Designing a minibinder against Cupin

The target is Cupin, with this sequence: MAGETATALEAKSFDEPDEKRRPPNTVVDVVHVGGTTLARLTFERGWRWSETVKTVVNTDSCQVNHVGICTSGTLTVQMDDGTRTTVSAGHAYAVPPGHDAWVEGDETFVGYEIMSAAAYAKPE

The starting minibinder is: SSPSAALEAAMAQAQWEFALDALTKLNEYREKNEEGGGDDDEEYEEMLKEYQKEFKEMMKEFEELAEAEEN

This is the structural model for those sequences.
Amino acid sequence: MAGETATALEAKSFDEPDEKRRPPNTVVDVVHVGGTTLARLTFERGWRWSETVKTVVNTDSCQVNHVGICTSGTLTVQMDDGTRTTVSAGHAYAVPPGHDAWVEGDETFVGYEIMSAAAYAKPE
Amino acid sequence: SSPSAALEAAMAQAQWEFALDALTKLNEYREKNEEGGGDDDEEYEEMLKEYQKEFKEMMKEFEELAEAEEN
């Protein structure tokens, strides 16, 4: 969303990320550039939030606000009220708090998201 | 009067980051111990329970901050 004004010209590859996380069926590549944090989310077939992340946080649904673009694969998102949308290659998406999500079909999902400035507003 | 919205967003982001880190470590444990079919589930479950406990303590601190900001 709103980023800081960049102070220098720079470019970074998600193939050489600043941070990498590898949950089951997941790779998250994090890049810090221009005062902004971006993430490439890679979800393999069979991935589902309620079977992975939920096992740690134990909330009824995901409370993160996601804004991004999908470059490959298909992700189905189901909101707490039952509303459902499918995100596929070429889509920009916004997913408000209160959802579950899963990869549809056999193709790996890849999405690029702006990690929220909410970490900037942390109490502490 | 919108600090609770910013705090809720921070809480959700912290949940996400904590879960990703915990799941990464749990996955690394399972991969290292998977050669015979990944069958040492008792230790995995203990690790998971410890992460869940740490998570609950973190969220309690956020909730206490939210209550303090109300006043």

The structures and binding effects described here are computed estimates, which only experiments could confirm.

1. We begin with two replacements in the binder, E17D and F55A, and this mutant is expected to be a far stronger binder. On the first helix, E17 forms a salt bridge with target K122, whereas the shorter D17 only grazes target M115 and A118. On the second, F55 rests against target V57, whereas A55 hardly reaches the target. Binder W16 also gains contact with target C62, and binder L48 eases away from target V56. Giving up contacts is no obvious route to a gain, but removing the bulky ring may let the helices settle better. We keep both replacements.

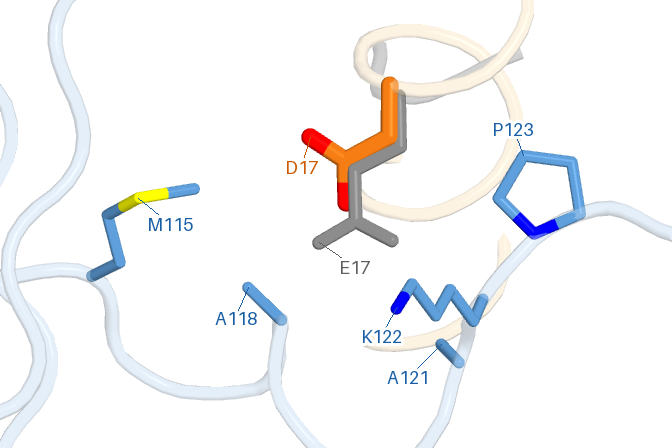
E17D is shown with the old side chain in gray, the new one in orange, and target residues including M115, A118 and K122 in blue. Dashes in these pictures mark polar contacts in a single prediction; a bond that most other predictions lack is treated as absent in the text.

2. Next come A10Q, Q15V and W16H, which are expected to give a stronger binder than the best design so far. Q15 only brushes target V57 and N58, while V15 sits against V57, a natural pairing of nonpolar side chains. H16 keeps the tryptophan's contacts with target V53 and V64 but gives up W49, C62 and H66. Binder position 10 loses target Y120, and binder L20 loses target V28. The valine is a plausible contributor, though we cannot separate the three, and all carry forward.

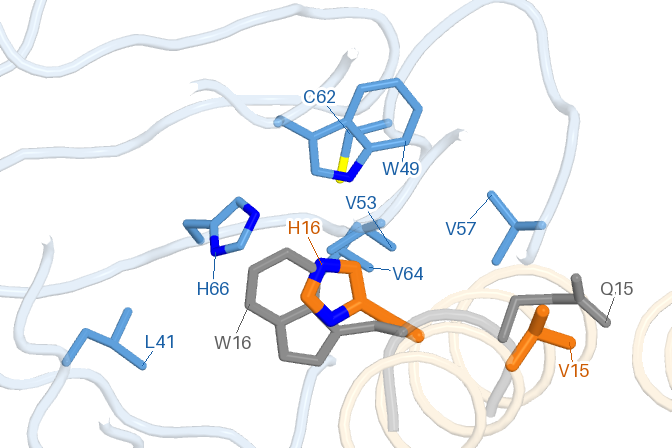
W16H and Q15V appear with target W49, V53, V57, C62, V64 and H66.

3. With A12G, D21G and N27H, we expect a far weaker binder. A12 lies against target Q63 and V64, and D21 against target R21; the glycines retain only a trace of this. H27 still meets target P24 but lacks the asparagine's hydrogen bond to the backbone of target R22. Glycine also tends to loosen helices, so both fit and fold may suffer. We discard the mutant.

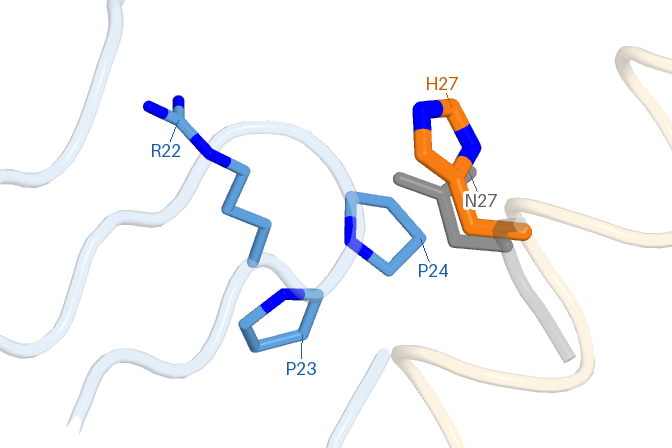
N27H is shown beside target R22, P23 and P24.

4. The mutant with E8R and E46R is expected to bind about as well as the best design so far. Both replacements reverse a charge, but neither position holds a lasting contact with the target before or after. Neither is adopted here.

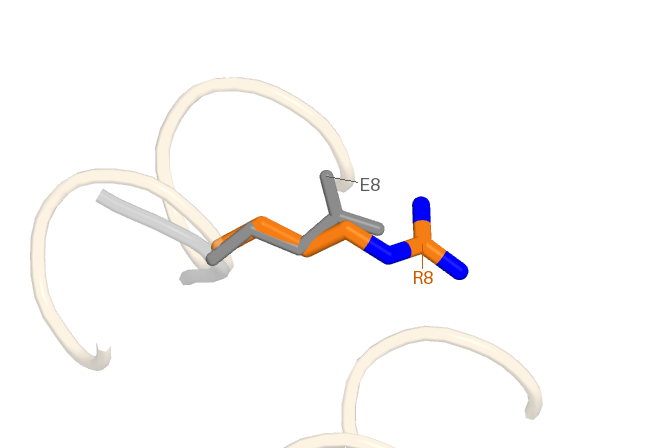
E8R is shown, with no target residue near enough to draw.

5. Now take A12M, A19R and Y51K: the expectation is a much weaker binder. Beforehand, A12 fits against target Q63 and V64, A19 lies on target V56, and Y51 skims that same valine. Afterward, the binder cannot be placed reliably, so its new contacts are unknown. The alanine sites may lack room for long side chains, and a charge would suit the valine poorly. We keep none of these.

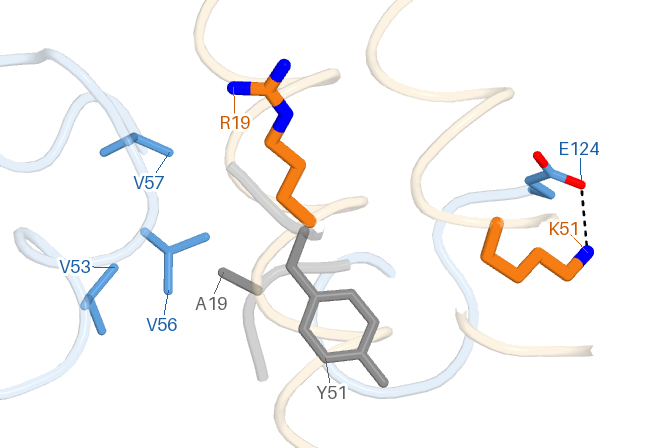
A19R and Y51K appear with target V53, V56, V57 and E124.

6. A6M, E35D and D39E leave expected binding essentially unchanged. None of these positions engages the target steadily in either form, and the two acidic replacements preserve charge. The best design so far stands.

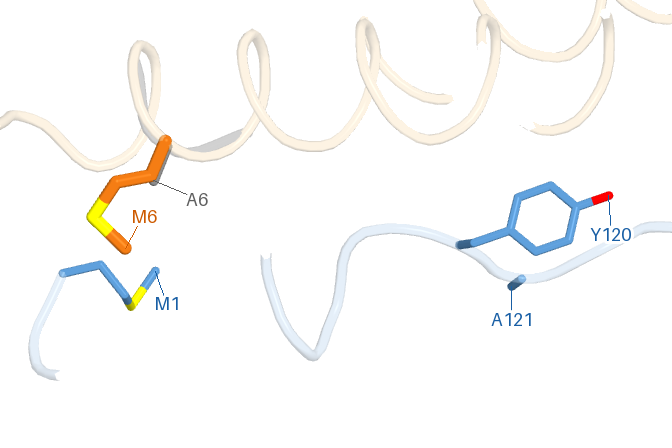
A6M is shown with target M1, Y120 and A121.

7. Combining H16F, T24M and L48W is expected to make a weaker binder. F16 touches target V53 and V64, as histidine does. M24 spreads over target R21, R22 and P23 but loses the threonine's hydrogen bond to the R22 backbone. Binder N27 loses its bond to that backbone too, and binder L23 comes off target P23. W48 gains packing and a backbone hydrogen bond at target T55, which L48 only grazes. That gain may be too little to offset the disruption around target R22, and we set the mutant aside.

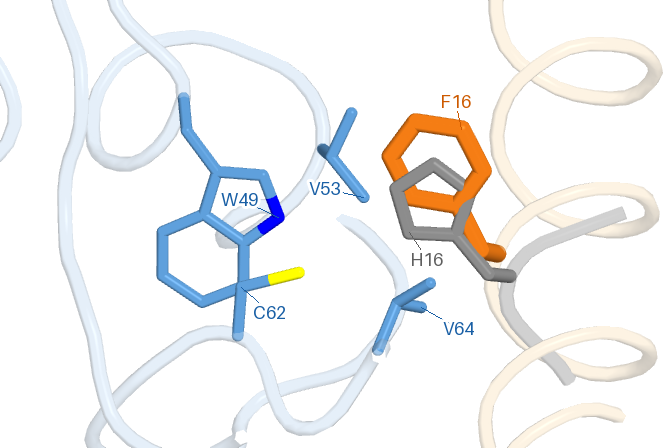
H16F appears among target W49, V53, C62 and V64.

8. For F18S, L20F and L23F, a far weaker binder is expected. In the best design so far, F18 covers target V56, L20 meets target R21 and P23, and L23 nestles among target P23, T52, V53 and V56. The mutant has no dependable bound arrangement. Serine removes nonpolar surface, and the rigid rings may not fit where the leucines do, but we cannot tell which matters most. All three are dropped.

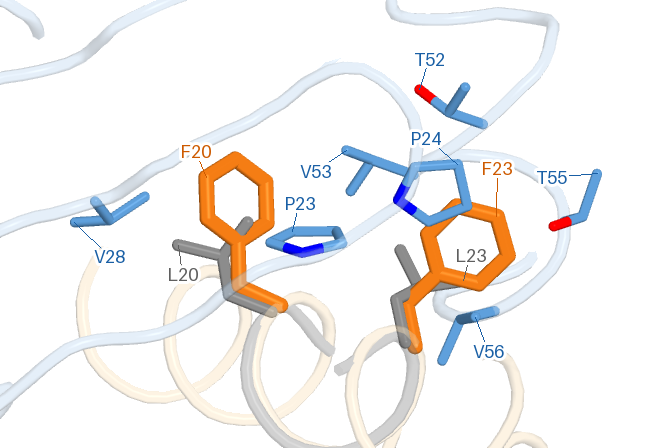
L23F and L20F are shown with target residues including P23, V28, T52, V53 and V56.

9. G38E, D39E and D41E together are expected to yield neither a stronger nor a weaker binder. These second-helix positions have no stable contact with the target, and the glutamates create none. We leave them out.

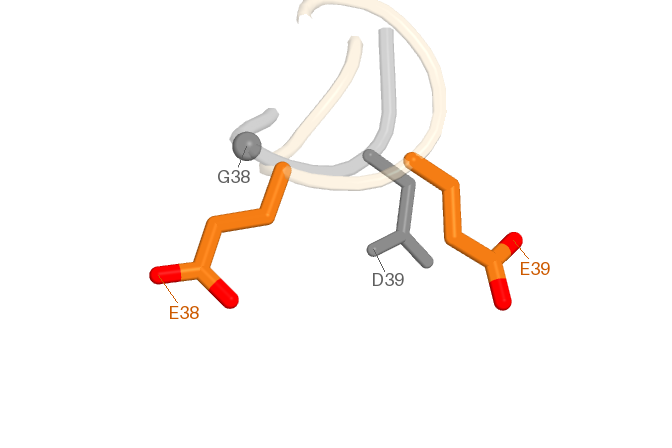
G38E and D39E are shown without target residues, as none lies close enough.

10. Our next mutant carries A9V, V15F and M59V, and is expected to be a much weaker binder. V15 normally sits against target V57, while A9 just reaches target A118 and M59 just reaches target V57 and T59. The mutant's placement is too uncertain to read contacts from. One possibility is that phenylalanine is too large for position 15; another is that the new valines, which favor helices less, disturb the fold. Nothing carries forward.

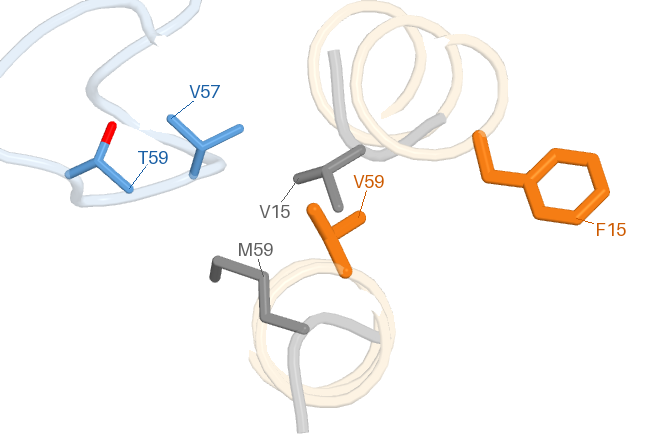
V15F and M59V are overlaid on the earlier design's pose, beside target V57 and T59.

11. With E46R and L65M, we expect a binder of similar strength. Both sit on the second helix, and neither the old nor the new side chains hold on to the target. We stay with the best design so far.

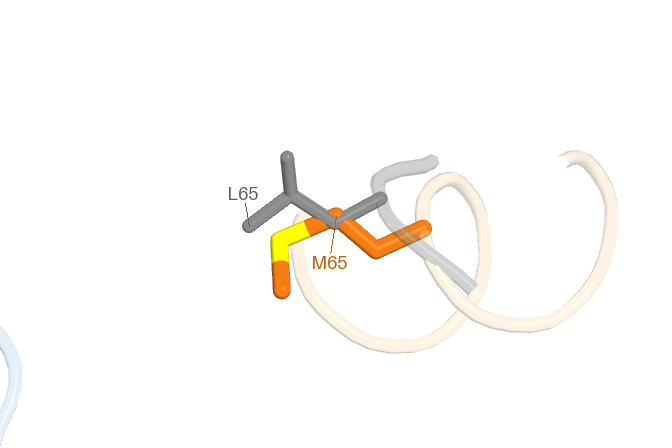
L65M is shown, with no target residue within drawing range.

12. L23Y, Q52S and M59H are expected to produce a far weaker binder. They alter the leucine lodged among target P23, T52, V53 and V56, the glutamine that touches V56 and hydrogen-bonds to the target T55 backbone, and a marginally contacting methionine. No trustworthy complex emerges. Tyrosine may crowd the leucine's site, and serine may be too short to reach the backbone. We reject the set.

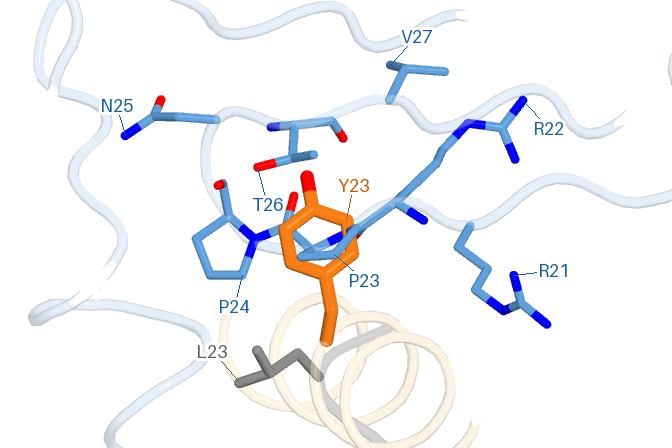
L23Y is superimposed on the earlier design's pose, with target residues R21 through V27.

13. The mutant with S1L, Q13W and Q52T is expected to be a much weaker binder. S1 has no regular target partner, but Q13 leans on target M115, and Q52 bonds to the backbone of target T55. The new contacts cannot be assigned with confidence. As in mutant 12, shortening binder residue 52 may cost its hydrogen bond, though the bulky tryptophan could equally be responsible. These replacements are not retained.

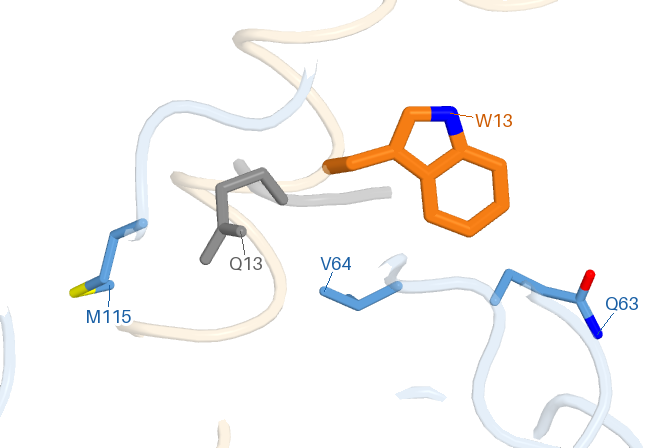
Q13W is laid onto the earlier design's pose, near target Q63, V64 and M115.

14. From A12N, L23N and T24D, we expect a far weaker binder. A12 and L23 ordinarily face largely nonpolar target surface, including V64 and V53, and T24 bonds to the target R22 backbone. The mutant finds no convincing position on the target. Burying asparagine without hydrogen-bond partners is costly, which offers a possible reason, and aspartate may not reproduce the threonine's bond. We keep the existing residues.

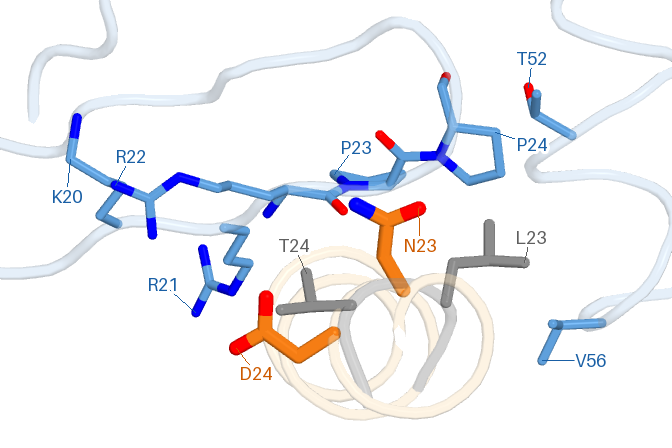
L23N and T24D are placed on the earlier design's pose, with target residues including R22, P23, T52 and V56.

15. Now consider E8R, F62Y and A66I, a mutant expected to be a stronger binder. None of these positions contacts the target steadily before or after, so the contacts do not explain the gain. E8R makes no evident difference in mutant 4, which hints at the two second-helix replacements, perhaps acting through the binder's own fold. All three join the best design so far.

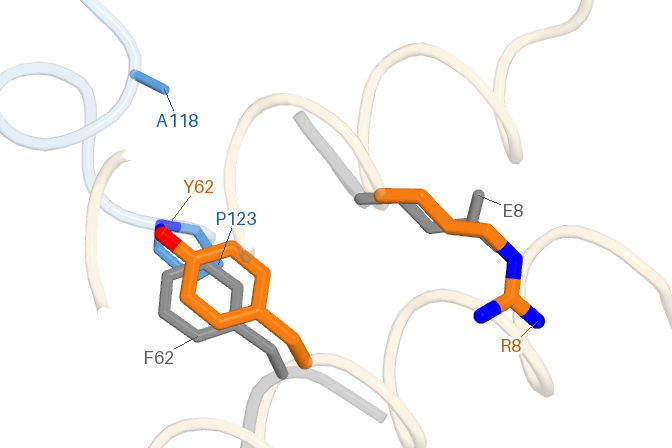
F62Y and E8R appear with target A118 and P123.

16. S4A, A55F and N71Q are expected to make a much weaker binder. Positions 4 and 71 have no lasting target contact in either form. Where A55 only skims target V56 and V57, the restored phenylalanine presses on V57, and binder H16 loses target V53. Taken with mutant 1, this suggests that bulk at position 55 interferes with the seating of the first helix, although neither mutant tests it alone. We discard all three.

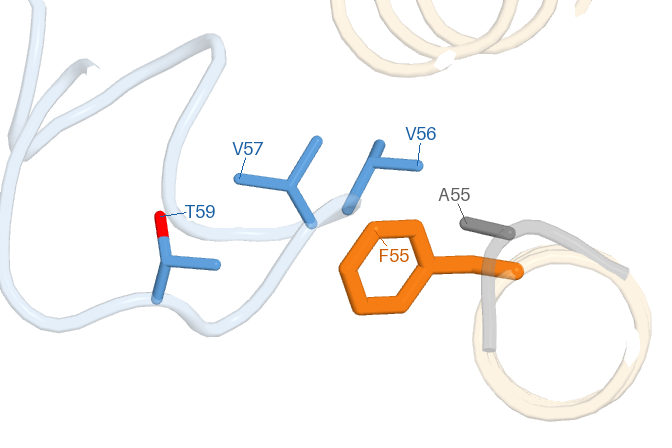
A55F is shown beside target V56, V57 and T59.

17. With V15Q, D17N and I66L, the expectation is a weaker binder. Q15 trades the valine's packing against target V57 for a glancing touch on V57 and N58. Position 17 remains marginal, and position 66 still has no steady partner. Elsewhere, binder Q10 loses a contact it now has with target A118, and binder Q52 loses its packing against target V56. This agrees with mutant 2 in suggesting that valine suits position 15. The best design so far is unchanged.

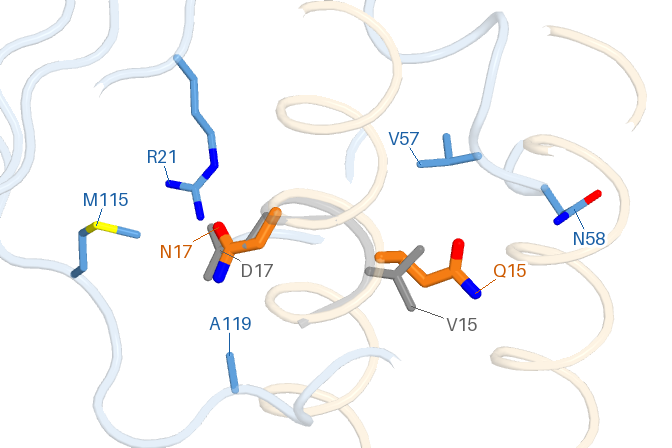
D17N and V15Q appear with target R21, V57, N58, M115 and A119.

18. R30K and Y51F are expected to give a comparable binder. Position 30 stays positive and without a steady contact, while the ring at 51 grazes target V56 with or without its hydroxyl. Binder Q13 picks up target A119 and binder D17 picks up target Y120, with no clear predicted benefit. We adopt neither replacement.

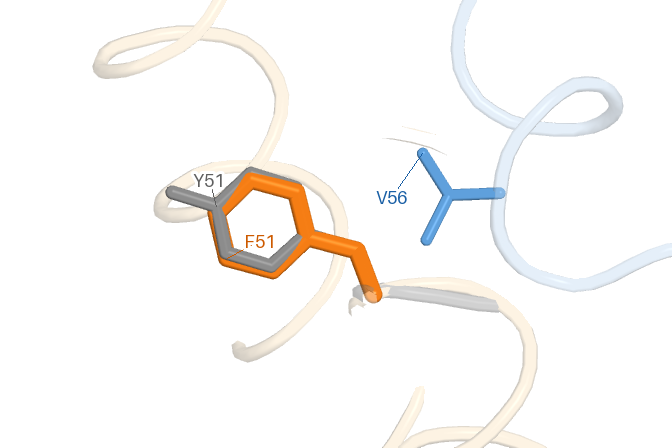
Y51F is shown next to target V56.

19. E46R and L65M return, now on the design from mutant 15, and expected binding stays about the same. As before, neither position engages the target with either side chain, and we leave both out.

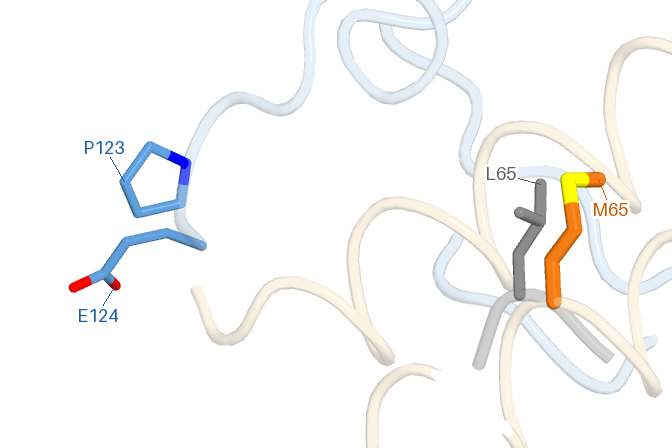
L65M appears with target P123 and E124.

The best design overall is mutant 15, which carries E8R, A10Q, Q15V, W16H, E17D, F55A, F62Y and A66I. It is expected to be a far stronger binder than the starting design, and its interface is predicted with confidence.

Its sequence is: SSPSAALRAQMAQAVHDFALDALTKLNEYREKNEEGGGDDDEEYEEMLKEYQKEAKEMMKEYEELIEAEEN

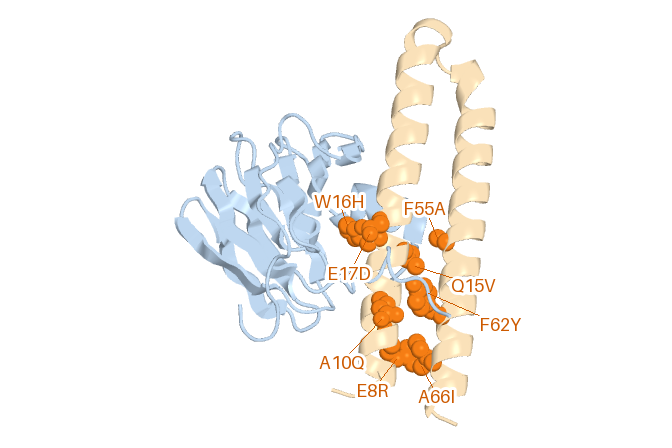
The whole final complex shows the target in pale blue and the binder in pale orange, with side chains that differ from the start as orange spheres.

So what does this target want? Because the replacements come in groups, preferences at single positions remain inferences. The predictions favor a first helix that lays compact side chains against the target's valines: alanine at 12 against V64, valine at 15 against V57, histidine at 16 against V53 and V64, and alanines at 19 and 22 against V56. Larger nonpolar residues complete this face, with binder F18 on target V56, binder L20 on target R21 and P23, and binder L23 bridging the target's P23 and P24 loop and the helix bearing V53 and V56.

The predictions also favor polar side chains that can hydrogen-bond to the target's backbone: binder T24 and N27 to target R22, and binder Q52 to target T55. On the second helix they favor a small residue at 55, and possibly Y62 and I66, though most replacements away from the interface make little difference. They disfavor mutants that put glycine into the contacting helix, add bulk at binder positions 12, 19 or 55, place aromatic or polar residues at 15 or 23, or shorten Q52.